Q: A proline, its ring locked onto the backbone, sits in a loop at this site. What protein does it belong to, and what is the binder?

A: The target is a cystatin domain-containing protein from the fish group Ostariophysi. The binder is a 64-residue minibinder with two helices.

Q: The target sequence is: MDKYFLLLLSFLSVLHLSTADQPLEETVVVARKVEMLGGWTNANPEREDIQEAAKEAVEHFNSKSRAKKYFKLIDITSARTQITNKINYKIEAIIGKTKCRKSKDANMDACLLAKKQLACKFDVTLDPVKDDHKVQQISCKKFS

The starting binder is: NSHNLTPEQRAALKKQKREVREMLEKTSAKIEEAEASGADPGDLQRTIFQYLILLVALAEALQQ

How should I read the comparisons?

A: All structures and outcomes here are computed predictions rather than measurements, so real binding may differ. Each design makes changes to the reference, meaning the best binder so far, and is compared with it.

Q: What comes of changing Ile48 to Lys and Ile53 to Val?

A: Both lie in the binder's second helix. Their original contacts are unknown, since the starting binder cannot be placed reliably on the target. Predicted affinity is higher, and this design becomes the reference. Lys48 hydrogen bonds to the backbone of target Asn85, while Val53 rests against target Ile83. A polar contact and a hydrophobic one may help settle the binder, but neither change can be credited alone.

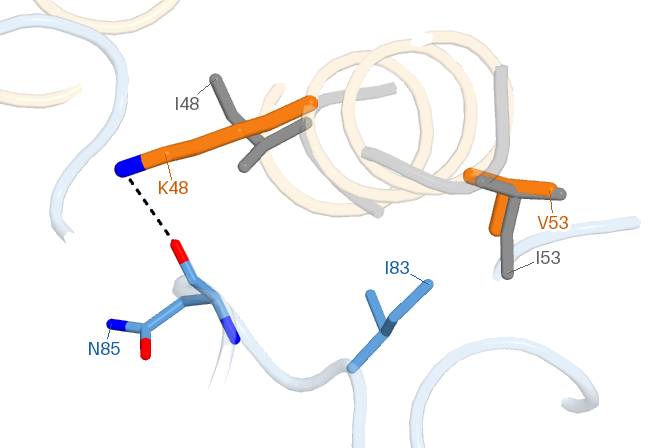
Ile48 to Lys and Ile53 to Val near target Asn85 and Ile83, with the old binder overlaid on the new pose, old side chains gray, new ones orange and target residues blue. Here and below, any dashes link polar atoms that lie close in one sampled model; the discussion ignores those that don't recur across predictions.

Q: And Glu25 to Ile, in the first helix?

A: Glu25 lies against target Val129. The change brings a large predicted gain and is kept. Ile25 meets the same valine, and the binder shifts so that its Arg21 hydrogen bonds to that residue's backbone and its Leu24 joins the packing. A branched hydrocarbon probably suits this nonpolar spot better than a carboxylate, which is costly to shield from water.

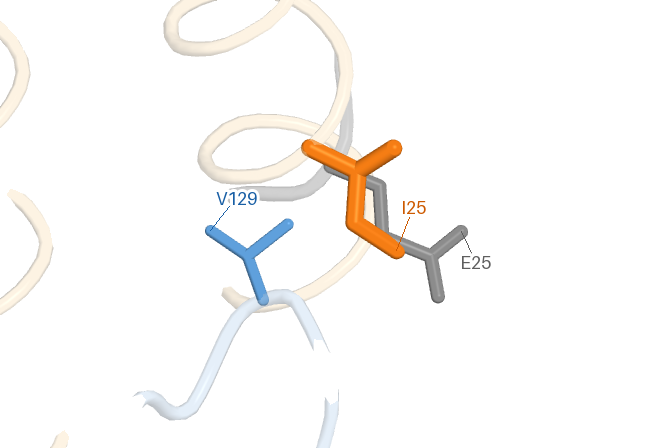
Glu25 to Ile beside target Val129.

Q: What about Glu19 to Asn together with Leu24 to Ile?

A: In the first helix, Glu19 has no lasting contact with the target, whereas Leu24 covers target Pro128 and Val129. Predicted affinity falls, so the reference stands. Ile24 only grazes that pair, and binder Ser28 loses its contact with the valine as the pose moves. Branching closer to the backbone may spoil the fit, though Asn19 could contribute too.

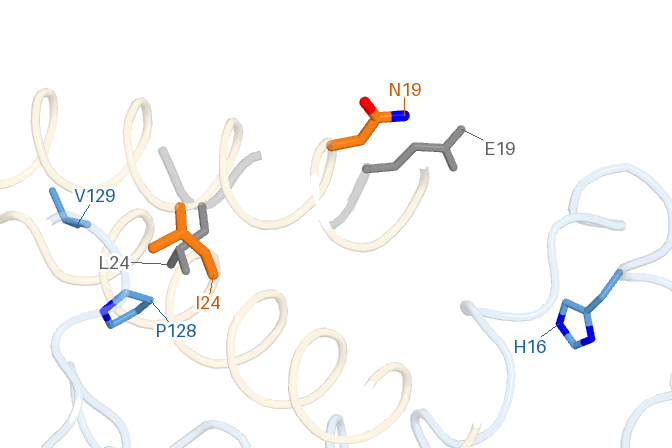
Leu24 to Ile and Glu19 to Asn, with target His16, Pro128 and Val129.

Q: How does Leu58 to Tyr fare?

A: Leu58, in the second helix, has no consistent partner on the target. The change is predicted to be advantageous and is carried forward. The pose shifts, but Tyr58 finds no partner either, so the contacts do not explain the result.

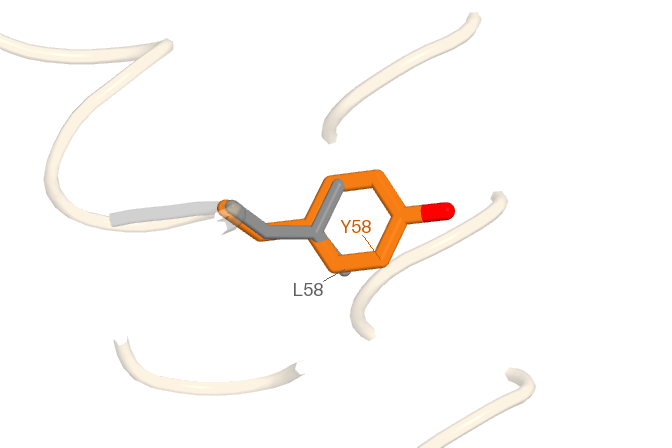
Leu58 to Tyr, with the old binder overlaid on the new pose and no target residue near enough to draw.

Q: What happens with Ile25 to Trp?

A: Ile25 sits against target Val129. Predicted affinity is much lower with tryptophan, and isoleucine stays. Trp25 still touches the valine and even hydrogen bonds to its backbone, but the binder moves and its Arg21 loses its own bond there. The bulky ring probably disturbs the fit around this loop, so a new hydrogen bond need not mean a better interface.

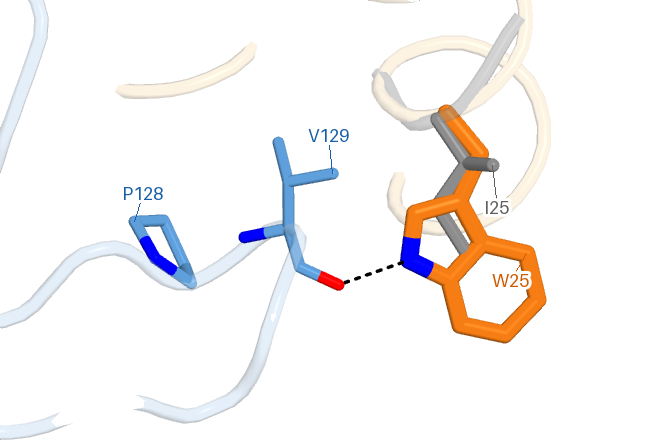
Ile25 to Trp near target Pro128 and Val129, with the old binder overlaid on the new pose.

Q: And Lys48 to Thr?

A: Lys48 donates a hydrogen bond to the backbone of target Asn85. The predicted loss is large, so lysine is retained. With Thr48 the binder has no reliable placement, leaving no contacts to inspect. Threonine, like the starting isoleucine, branches near the backbone, so lysine's reach, charge or greater liking for helices may be what matters.

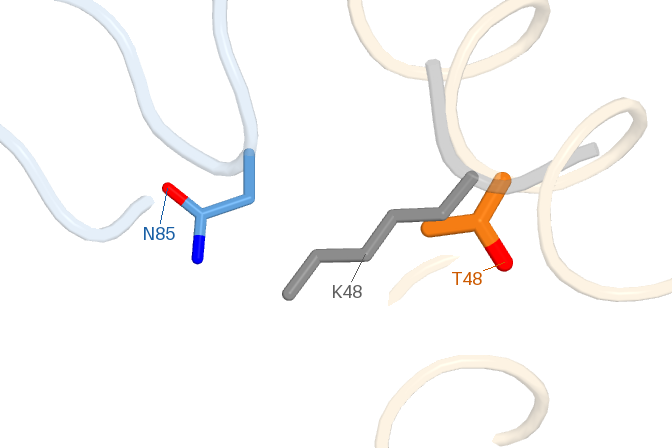
Lys48 to Thr near target Asn85, with the variant overlaid on the reference pose.

Q: What does Glu19 to Gln do?

A: Glu19 makes no persistent contact with the target. Predicted affinity is essentially unchanged, and the reference stays. Gln19 is no more engaged despite a shift in pose, suggesting that the charge here matters little.

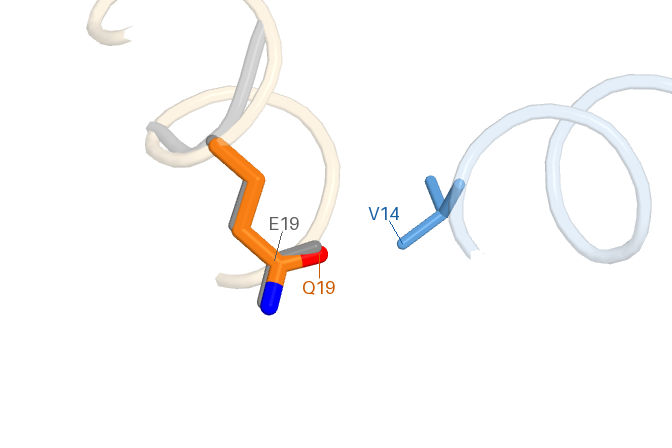
Glu19 to Gln with target Val14, the old binder overlaid on the new pose.

Q: How about Leu24 to Ala?

A: Leu24 lies across target Pro128 and Val129. Predicted affinity falls sharply, and the change is dropped. In the altered pose, Ala24 merely brushes the valine. Together with the design containing Ile24, this suggests that the position needs leucine's reach and shape as well as its nonpolar character.

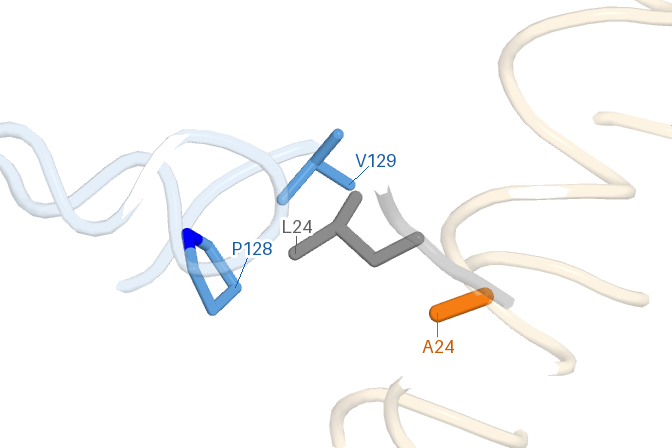
Leu24 to Ala beside target Pro128 and Val129.

Q: What follows from His3 to Asn?

A: His3 sits in a loop near the binder's amino terminus, without a regular target contact. The change is predicted to be tolerated, with no clear benefit, and is not kept. The pose moves, but Asn3 also stays out of the interface, which probably accounts for the indifference.

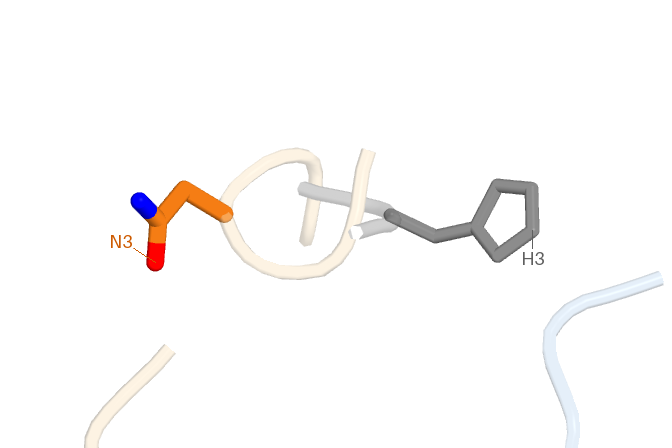
His3 to Asn, with the old binder overlaid on the new pose and no target residue within drawing range.

Q: What about Leu55 to Phe with Gln63 to Phe?

A: Both are in the second helix, where Leu55 touches target Pro128 and Gln63 touches target Asn44 and Arg47. The pair is predicted to be severely damaging and is set aside. Phe55 reaches target Ile87 as well as Pro128, and Phe63 meets target Glu46 and Arg47. As the binder shifts, its Val56 picks up target Ile87, but its Leu24 loses target Val129. The larger rings may push the first helix out of position, although the blame cannot be assigned to either alone.

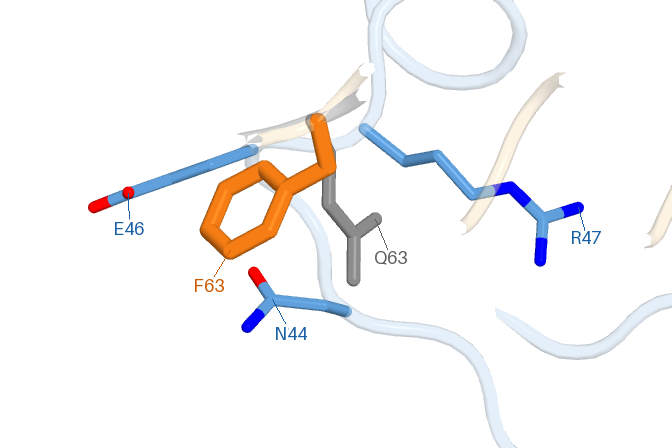
Gln63 to Phe near target Asn44, Glu46 and Arg47, with the old binder overlaid on the new pose.

Q: And Leu52 to Glu?

A: Leu52, in the second helix, nestles among target Ile83, Asn85, Lys86, Ile87 and Pro128. Predicted affinity is far lower, so leucine remains. The Glu52 design cannot be positioned with any certainty. The likely reason is the cost of burying a negative charge among the target's isoleucines and proline.

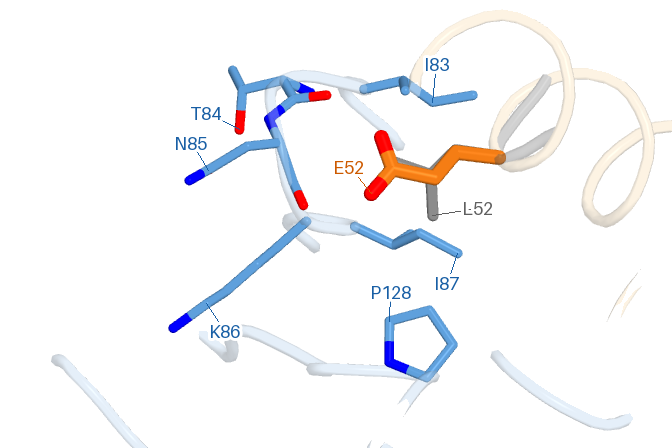
Leu52 to Glu among target Ile83, Asn85, Lys86, Ile87 and Pro128, with the variant overlaid on the reference pose.

Q: How does Ala12 to Ile compare?

A: Ala12, early in the first helix, has no stable contact with the target. Predicted affinity stays about level, and the reference is unchanged. Ile12 gains no contact in the shifted pose, so its extra hydrophobic surface presumably has nothing to cover.

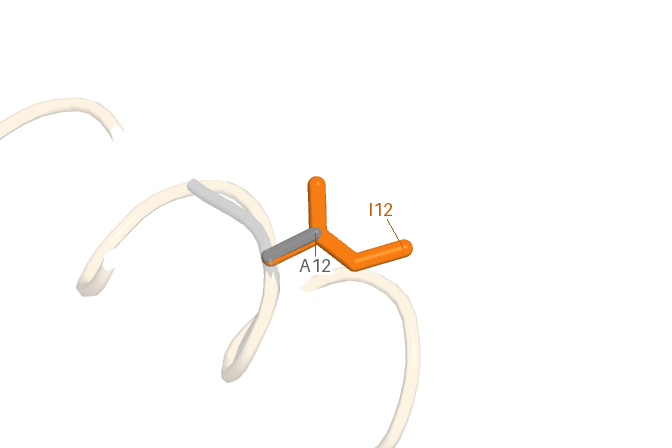
Ala12 to Ile, with the old binder overlaid on the new pose and no target residue close enough to show.

Q: What is the effect of Gln9 to Glu plus Lys26 to Glu?

A: Neither of these first-helix residues regularly touches the target. There is no clear predicted gain or loss, and neither change is adopted. The pose shifts, but both glutamates remain unengaged. Added negative charge seems acceptable at these positions outside the interface.

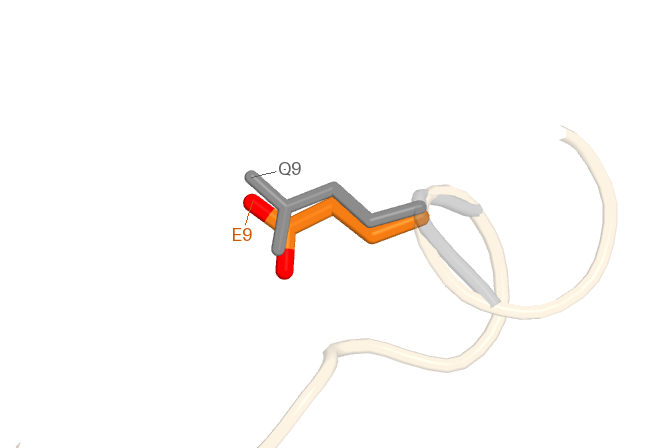
Gln9 to Glu, with the old binder overlaid on the new pose and no target residue near enough to appear.

Q: And Ser28 to His?

A: Ser28, in the first helix, touches target Val129. Histidine is predicted to be tolerated, leaving things about even, so serine stays. His28 meets the same valine. The binder moves, its Val56 gaining target Ile87 while its Lys48 loses the hydrogen bond to target Asn85. These differences may offset each other, or each may matter little.

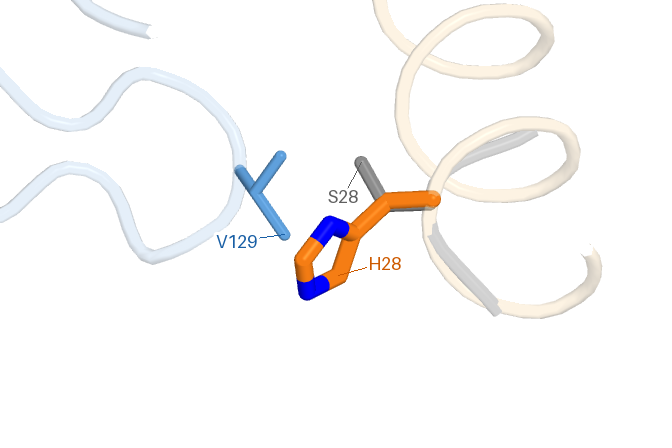
Ser28 to His beside target Val129, with the old binder overlaid on the new pose.

Q: What happens with Arg21 to Asn?

A: From the first helix, Arg21 hydrogen bonds to the backbone of target Pro128 and Val129. The result is a predicted loss, and arginine is kept. The pose changes, and Asn21 makes only glancing contact with the proline. Asparagine can donate hydrogen bonds too, but is probably too short to deliver them here.

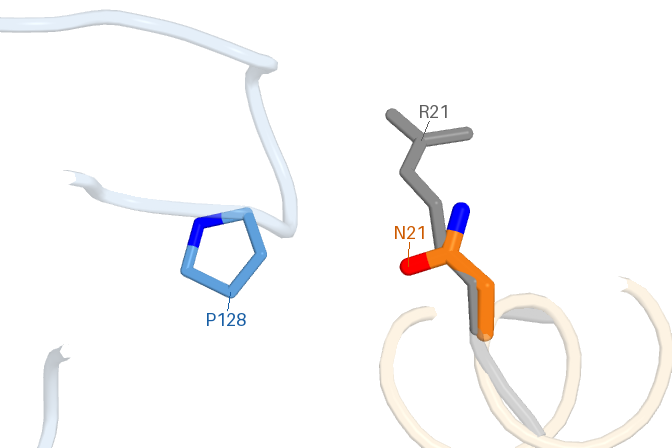
Arg21 to Asn near target Pro128, with the old binder overlaid on the new pose.

Q: What about Gln63 to Ala?

A: Gln63 rests against target Asn44 and Arg47. Predicted affinity rises, making this design the reference. Ala63 keeps only the arginine contact, and in the shifted pose binder Lys48 no longer bonds to target Asn85. A small, helix-favoring residue may fit more easily here. That agrees with the predicted loss for the design containing Phe63, though it also carried Phe55.

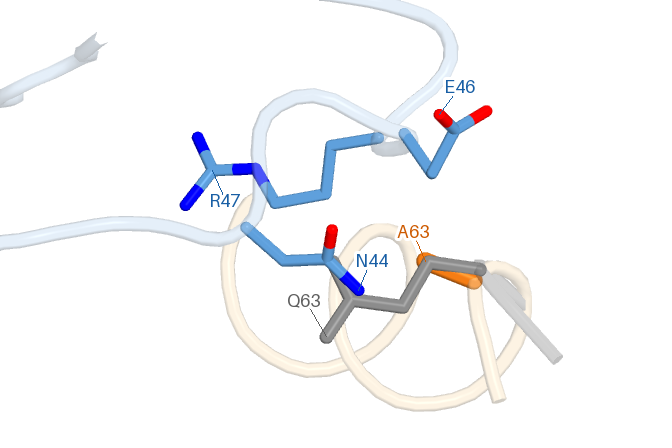
Gln63 to Ala near target Asn44, Glu46 and Arg47, with the old binder overlaid on the new pose.

Q: Which design is best overall?

A: That one, which combines Glu25 to Ile, Ile48 to Lys, Ile53 to Val, Leu58 to Tyr and Gln63 to Ala. Its predicted affinity is far higher than the starting binder's, and its interface is modelled with confidence.

Its sequence is: NSHNLTPEQRAALKKQKREVREMLIKTSAKIEEAEASGADPGDLQRTKFQYLVLLVAYAEALAQ

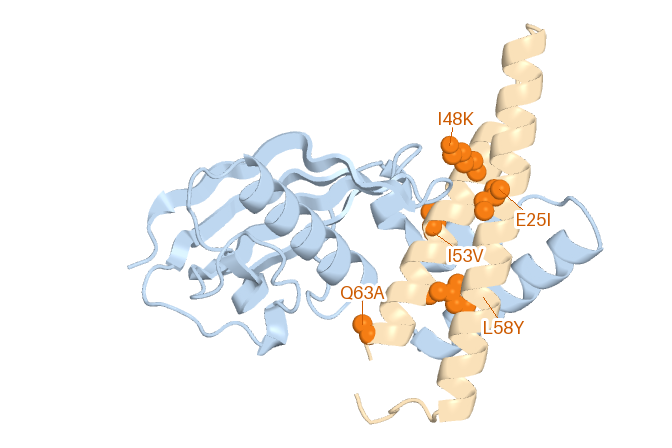
The whole final complex, with the target pale blue, the binder pale orange and side chains that differ from the start as orange spheres.

Q: So what does this target want from a binder?

A: Around target Pro128 and Val129, the predictions favor medium-sized aliphatic side chains, namely binder Leu24, Ile25 and Leu55, with the long Arg21 reaching the loop's backbone. Binder position 28 accepts serine or histidine. Against target Ile83 and Ile87 they favor the nonpolar binder Leu52, with Phe49, Val53 and Val56 also covering the first of those isoleucines. Lysine is favored at binder position 48, although its hydrogen bond appears dispensable, and tyrosine at 58, for reasons the contacts leave open.

Near target Arg47, a small residue is favored at binder position 63. Binder Ala59 also touches that arginine and Glu60 forms a salt bridge with it, while binder Gln50 and Leu54 meet target Val28 and Thr27 respectively, but no change tests those contacts.

The predictions argue against glutamate at binder positions 25 and 52, tryptophan at 25, threonine at 48, shorter side chains at 21 and 24, and phenylalanines at 55 and 63 together. They leave more freedom at positions 3, 9, 12, 19 and 26, outside the interface.